Mutating a nanobody against 6-phosphogluconolactonase

A glutamine, able both to donate and to accept hydrogen bonds, sits on a helix of the target, 6-phosphogluconolactonase, near a group of strands. The binder is a nanobody, a single antibody domain with loops called CDR1, CDR2 and CDR3. All structures and binding outcomes here come from computation, and none has been measured.

Target sequence: MITITGLNDDIYTAMLGNAQERVIESIMTAASQGRTSITIASKGLTPGFLSQLQNEGVDNLAEQDGRYKLFWEF

Starting nanobody: QVQLVESGGGLVQAGGSLRLSCAASGFTFSIITMAWYRQAPGKEREWVAAIFASRDRTKYADSVKGRFTISRDNAKNTVYLQMNSLKPEDTAVYYCYVQADGEYWGQGTQVTVSA

Modelled complex:
């Protein structure tokens, strides 16, 4: 008999990690195209993740439609 | 809980100045961003100026660069917007915005710039 206690937390963590990886991919794709910003949905943009992005020079601002503008000006 | 108290709005003639204040209280989480947004009648709310906690970087919308200055007093968790050389186009409700463990918006303060 296998134990599944804590499975819902494990699923949440996996989904969050996937969303945050997709945000990183979107940033890198835009940067490789010479762009300095993207506007994306809020999925994966936890306060902790936003703070980490800001520490790396990626700032954020709220958009009127509930999305975020992420931007970097190097 | 969390409160944002805005002040400093009013009626001013073109070319005049106003200083907006937003006192933030009730936060138990680190503030990531403090900003001012504005909304003119019949228009979408737009970003005006921001100060980012990391390295205290500031950024301004092109329409206000050189005229507006954002600053903050970390001891009081208060953000300011010094607005100089005001134009009728600056007439709007100005909203304080704080990003921390979520997004928080002030009630808005009216700024009216007469010709």
């Amino acid at each position: 008999m296998i134990t599944i206690t804590g499975l819902n937390d494990d699923i949440y963590t996996a989904m969050l990690g996937n969303a945050q990886e997709r945000v990183i991919e979107s940033i890198m794709t835009a940067a490789s195209q010479g762009r300095t910003s993207i506007t994306i949905a809020s999925k994966g943009l936890t306060p902790g993740f936003l703070s980490q992005l800001q520490n790396e020079g990626v700032d954020n601002l709220a958009e009127q439609d509930g999305r975020y503008k992420l931007f970097w000006e190097f | 809980q969390v409160q944002l108290v805005e002040s400093g709005g009013g009626l001013v003639q073109a070319g005049g100045s106003l200083r907006l204040s937003c006192a933030a209280s009730g936060f138990t989480f680190s503030i990531i961003t403090m900003a001012w947004y504005r909304q003119a009648p019949g228009k979408e709310r737009e970003w005006v100026a921001a100060i980012f906690a990391s390295r205290d970087r500031t950024k301004y919308a092109d329409s206000v660069k050189g005229r507006f200055t954002i600053s903050r007093d970390n001891a009081k968790n208060t953000v300011y917007l010094q607005m100089n050389s005001l134009k009728p186009e600056d007439t709007a409700v100005y909203y304080c915005y704080v990003q921390a463990d979520g997004e928080y918006w002030g009630q808005g303060t009216q700024v009216t710039v007469s010709a």

Numbering runs sequentially along each chain and follows no antibody scheme. Each variant is made from, and compared with, the working design, meaning the best so far. At first this is the starting nanobody, which the model cannot place reliably on the target.

1. What does threonine in place of Tyr97, in the binder's CDR3, do? The variant ranks worse and is dropped. A small polar side chain replaces an aromatic ring, but neither version has a dependable pose, so contacts cannot explain the decline.

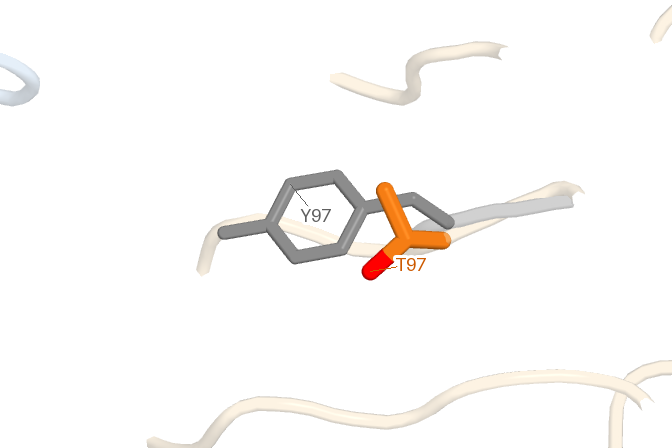
Threonine in place of Tyr97, with the old binder laid onto the new pose, the old side chain gray, the new one orange and no target residue (blue in these close-ups) near enough to draw. Throughout, dashed lines are the polar contacts of just the one model drawn; the text goes by what most predictions agree on, which may be fewer bonds.

2. How does histidine in place of Tyr97 fare? It also scores below the working design. Histidine keeps a ring, though a smaller, more polar one, and the binder's placement remains uncertain. Tyrosine stays.

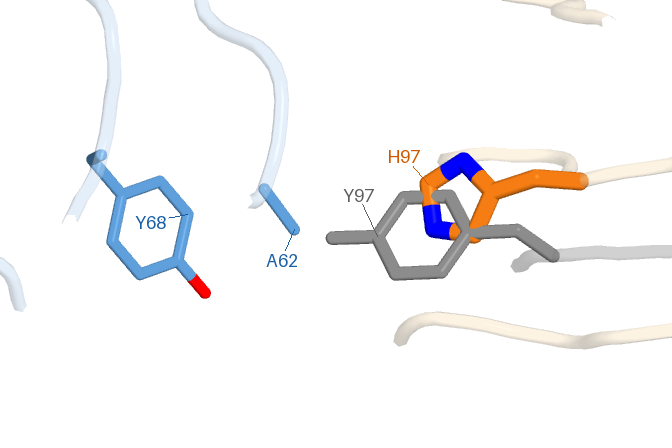
Histidine in place of Tyr97, with the target's Ala62 and Tyr68.

3. What follows from valine in place of Ile32, in CDR1? Predicted binding is reduced, and isoleucine is kept. Valine has the same branching with one carbon fewer, but without a trustworthy pose the loss cannot be traced to any contact.

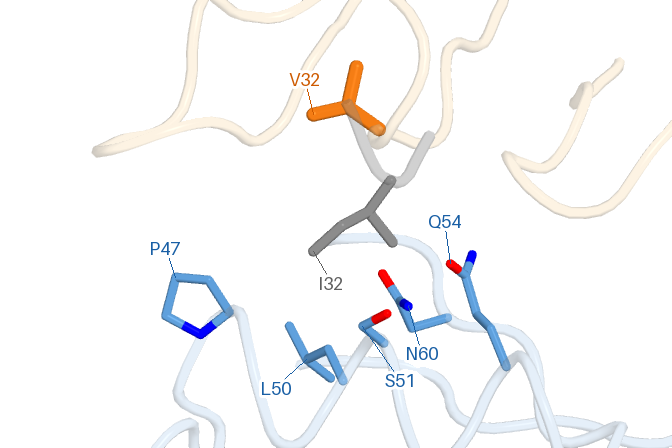
Valine in place of Ile32, with the target's Pro47, Leu50, Ser51, Gln54 and Asn60.

4. What is the effect of lysine in place of Ser54, in CDR2? Predicted affinity increases, and this becomes the working design. The binder now has a credible pose, in which Lys54 lies against the target's helix at Gln54 and Asn55, and its backbone hydrogen bonds to that glutamine. Serine could offer the same backbone bond, so the gain may come from lysine's long side chain, which can cover surface that serine cannot reach.

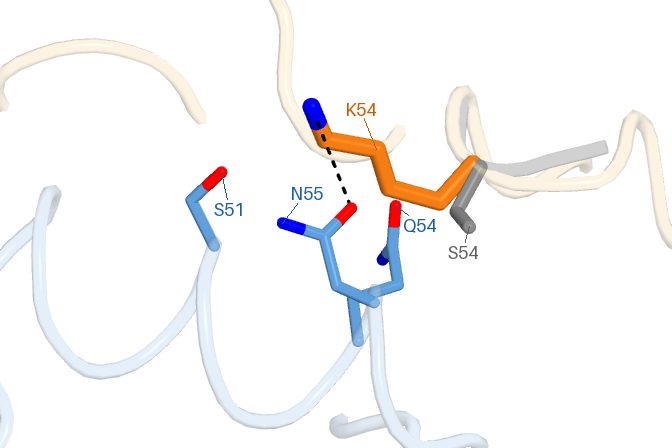
Lysine in place of Ser54, with the target's Ser51, Gln54 and Asn55.

5. How does leucine in place of Ile32 compare? It ranks far worse and is discarded. Isoleucine rests on the target's Pro47 and makes a backbone hydrogen bond to the target's Gln54, whereas with leucine the model no longer settles on a pose. The two residues are the same size but branch differently, which suggests that this version of the interface is sensitive to shape.

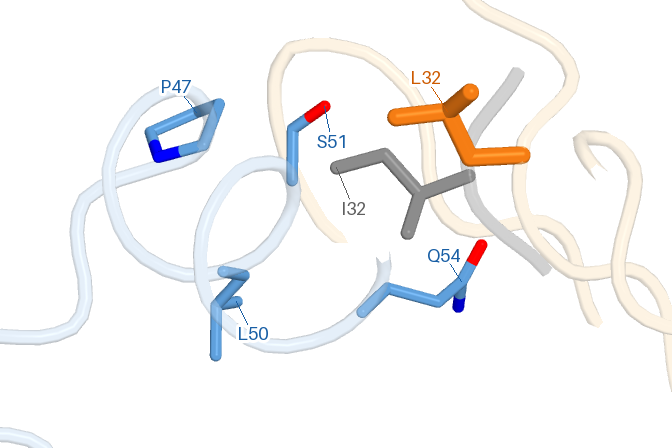
Leucine in place of Ile32, with the variant laid onto the earlier design's pose beside the target's Pro47, Leu50, Ser51 and Gln54.

6. What comes of glutamate in place of Met34, in CDR1? The variant is predicted to bind better and is carried forward. Neither residue touches the target consistently, so the effect is presumably indirect. Elsewhere the binder's Tyr37, Phe52 and Arg55 gain packing against the target's Ala62, Gln54 and Asn55, respectively, while the binder's Arg57 loses a hydrogen bond to the backbone of the target's Gly57. The contacts do not show how glutamate brings this shift about.

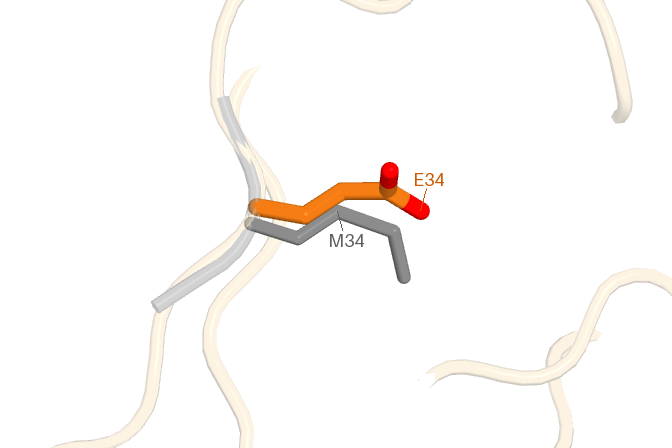
Glutamate in place of Met34, with no target residue close enough to draw.

7. What happens in CDR3 with serine in place of Tyr97 and isoleucine in place of Gln99? The pair scores far below the working design and is rejected. Ser97 gives up tyrosine's contact with the target's Ala62. Ile99 trades glutamine's hydrogen bond to the target's Asn60 for packing along Asn60, Leu61, Ala62 and Tyr68.

The binder's Thr33 picks up a hydrogen bond to Asn60 and its Glu103 meets Ala62, but its Tyr37, Phe52 and Arg55 lose their packing on the target's Ala62, Leu61 and Asn55, respectively. The new greasy surface apparently does not repay these losses, though the blame cannot be divided between the mutations.

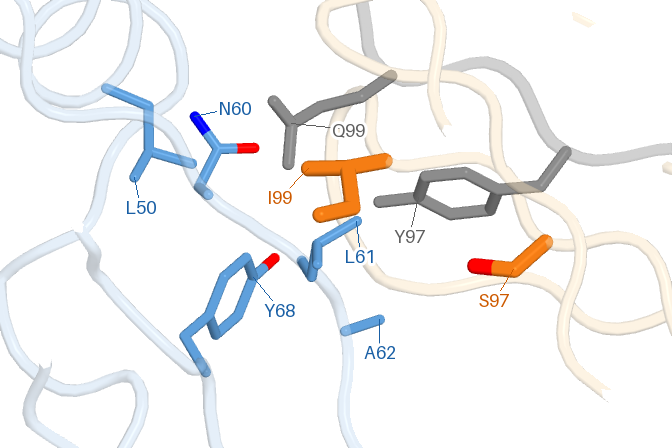
Serine in place of Tyr97 and isoleucine in place of Gln99, with the target's Leu50, Asn60, Leu61, Ala62 and Tyr68.

8. What does leucine in place of Ile32 do now that the binder carries Glu34? Predicted binding is essentially unchanged, and isoleucine stays. Leucine keeps the backbone hydrogen bond to the target's Gln54 and the contact with Ser51, while exchanging Pro47 for Leu50 on the same helix. Variant 5 responded very differently, so Glu34 may make the pose more tolerant of a change in shape here.

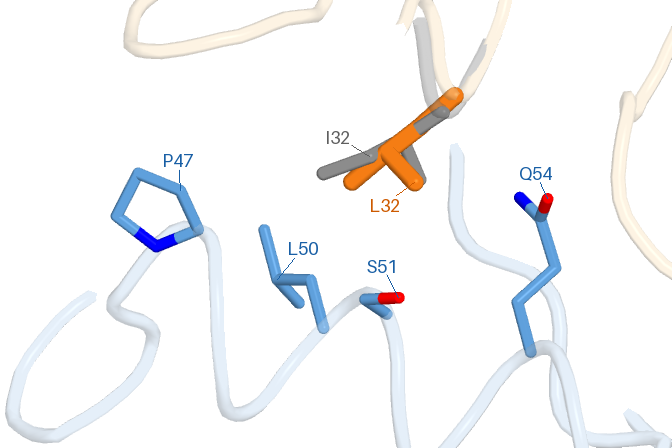
Leucine in place of Ile32, with the target's Pro47, Leu50, Ser51 and Gln54.

9. How does the binder respond to glycine in place of Arg55, in CDR2? Predicted affinity decreases, so arginine is retained. Arginine lies across the target's Asn55 and Gly57, where the helix gives way to a loop, and glycine has no side chain to cover them. The binder also loses Thr33's hydrogen bond to the target's Gln54 and Glu103's packing on Tyr68, suggesting that the disturbance spreads.

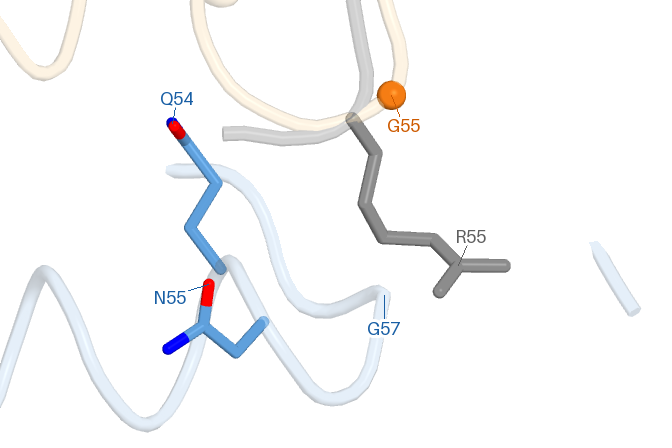
Glycine in place of Arg55, with the target's Gln54, Asn55 and Gly57.

10. What results from serine in place of Phe29, in CDR1, together with threonine in place of Arg57, in CDR2? The variant scores above the working design and replaces it. Binder position 29 has no lasting contact with the target before or after. Arg57 forms a salt bridge with the target's Asp59, which threonine only grazes. That bridge is evidently dispensable, but the contacts do not explain the gain, and neither mutation can be credited alone.

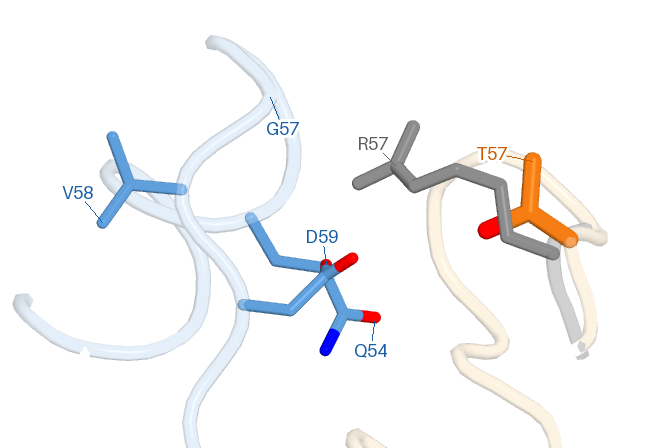
Threonine in place of Arg57, with the target's Gln54, Gly57, Val58 and Asp59.

11. Where do leucine in place of Ile32 and asparagine in place of Arg55 leave the design? It ranks far worse, and neither is kept. In the working design, Ile32 meets the target's Pro47, Ser51 and Gln54, and Arg55 meets Asn55 and Gly57, but the variant has no reliable pose. Short, neutral asparagine is a plausible cause, yet leucine's effect depends on the surrounding sequence, so either or both may be responsible.

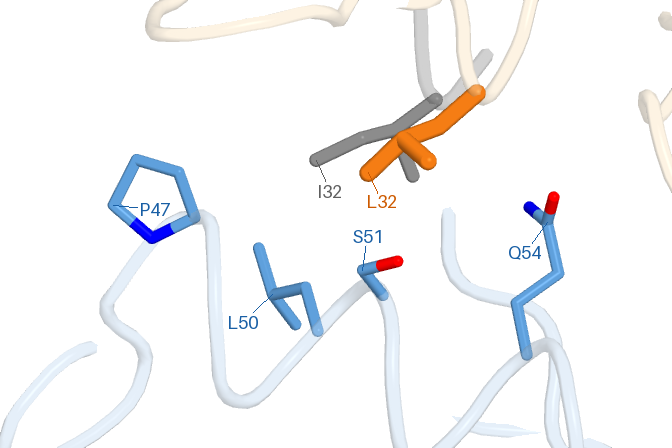
Leucine in place of Ile32, with the target's Pro47, Leu50, Ser51 and Gln54.

12. What about lysine in place of Arg55? It is predicted to bind worse and is set aside. Lysine still lies against the target's Asn55 and adds a hydrogen bond to its backbone, while the binder's Lys54 gains one to the target's Ser51. The contact with the target's Gly57 disappears, however. Positive charge alone seems insufficient, and arginine's broad, flat tip may suit this surface better.

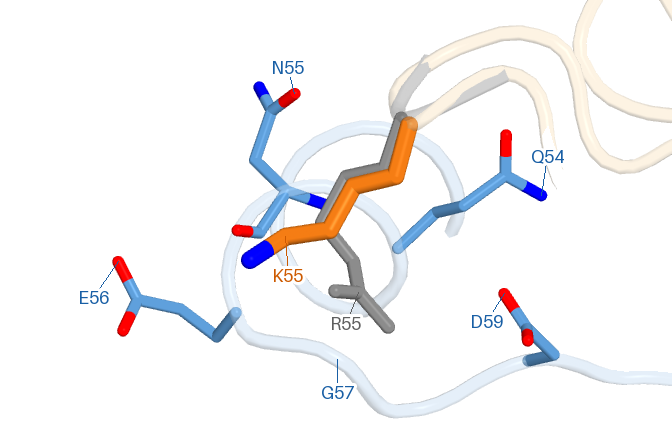
Lysine in place of Arg55, with the target's Gln54, Asn55, Glu56, Gly57 and Asp59.

13. How do serine in place of Lys54 and glycine in place of Arg55 fare together? Predicted binding is greatly reduced, and the working design stands. The long side chains that cover the target's Gln54, Asn55 and Gly57 are gone, and the pose becomes uncertain. Glycine alone costs less in variant 9, which fits a contribution from Lys54, although that comparison involves an earlier working design.

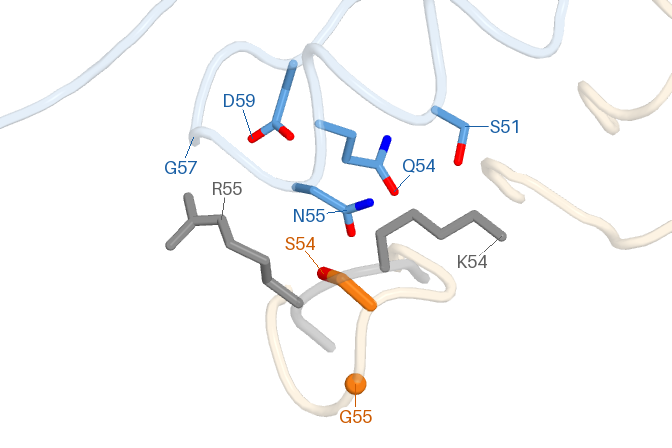
Serine in place of Lys54 and glycine in place of Arg55, with the variant laid onto the earlier design's pose beside the target's Ser51, Gln54, Asn55, Gly57 and Asp59.

14. What does glutamine in place of Arg55 bring? It scores far below the working design and is dropped. Glutamine hydrogen bonds to the target's backbone at Gln54 and Asn55, but arginine's packing on Asn55 and Gly57 is lost, as is that of the binder's Phe52 on the target's Gln54. As with lysine, new hydrogen bonds do not seem to replace arginine's coverage. Why glutamine costs more here than glycine does earlier is unclear.

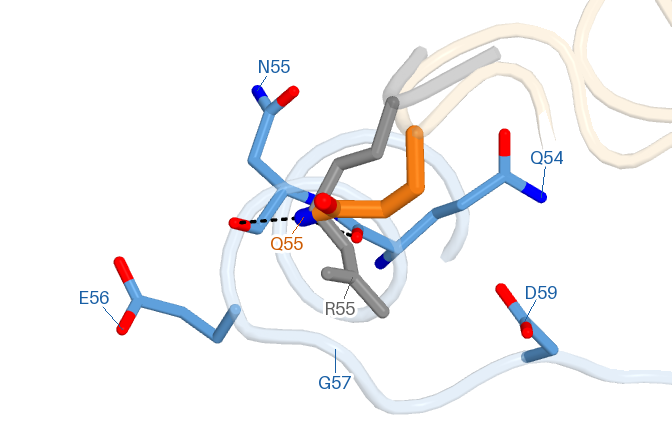
Glutamine in place of Arg55, with the target's Gln54, Asn55, Glu56, Gly57 and Asp59.

15. What is the outcome of leucine in place of Ile32 with arginine in place of Tyr97? Predicted affinity decreases, and both are discarded. Leucine again shifts from the target's Pro47 to Leu50, keeping its contacts with Ser51 and Gln54. Arg97 preserves the packing on the target's Ala62 and adds a hydrogen bond to Asn60. The binder's Lys54 gains a hydrogen bond to Ser51 and its Trp105 reaches Ala62, but its Arg55 comes off the target's Asn55. That loss may outweigh the additions, though neither mutation is isolated.

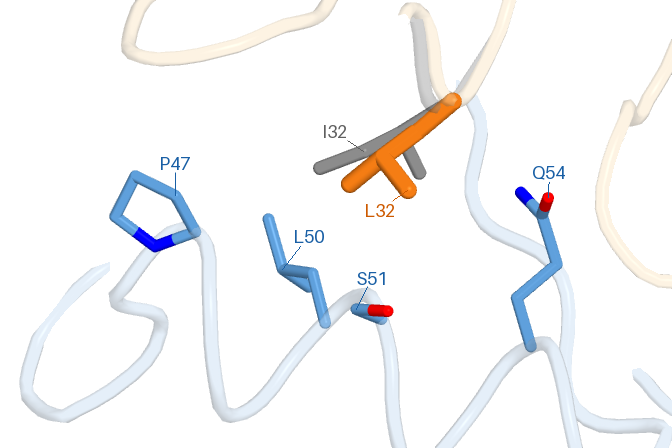
Leucine in place of Ile32, with the target's Pro47, Leu50, Ser51 and Gln54.

16. What does glutamate in place of Asp101, in CDR3, do? The variant ranks about level with the working design, and aspartate stays. Both acids only brush the target's Pro47, so an extra carbon probably matters little at this edge. The binder's Arg55 gains contact with the target's Gln54, without evident benefit.

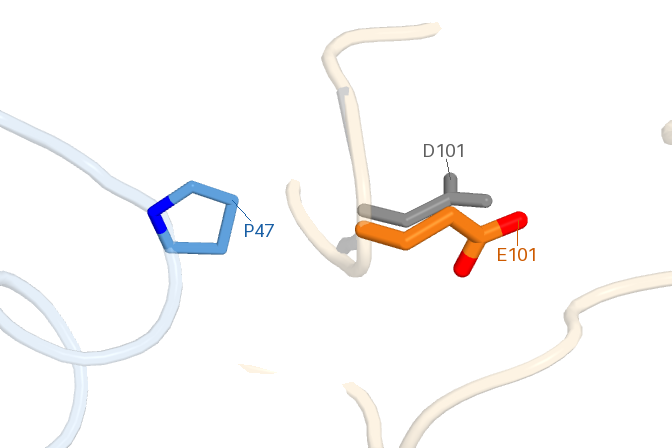
Glutamate in place of Asp101, with the target's Pro47.

The best design overall is variant 10, which carries Ser29, Glu34, Lys54 and Thr57. It ranks far better than the starting nanobody, and its predicted interface is moderately confident.

Final nanobody: QVQLVESGGGLVQAGGSLRLSCAASGFTSSIITEAWYRQAPGKEREWVAAIFAKRDTTKYADSVKGRFTISRDNAKNTVYLQMNSLKPEDTAVYYCYVQADGEYWGQGTQVTVSA

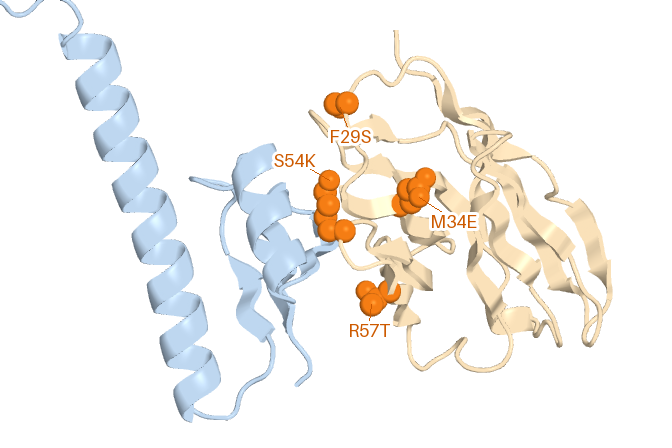
The whole final complex, with the target pale blue, the binder pale orange and the side chains that differ from the start as orange spheres.

What does this target want from a binder? The predictions favor surrounding its helical Gln54, which takes hydrogen bonds from the binder's Thr33 and the backbones of Ile32, Ala53 and Lys54. They favor a long side chain, lysine, at binder position 54, and arginine at 55 to span the target's Asn55 and Gly57. At position 32, hydrophobic isoleucine against the target's Pro47 and Ser51 is the most dependable choice.

Along the target's strands, the predictions favor keeping aromatic Tyr97 on Ala62 and polar Gln99 bonded to Asn60, though the latter is only changed in a pair. Other modelled contacts are never tested by mutation. The binder's Phe52 bridges the target's Gln54, Asp59, Leu61 and Phe71, its Lys59 pairs with Glu73, and its Glu103 bonds to Tyr68. Its framework residues Tyr37, Glu44, Arg45 and Trp47 line the target at Leu61, Ala62 and Gln64.

Away from direct contact, the predictions favor Glu34 and, as a pair, Ser29 with Thr57. They weigh against replacing Arg55, shortening Lys54 or shrinking Tyr97, and against assuming that an added hydrogen bond makes up for lost packing.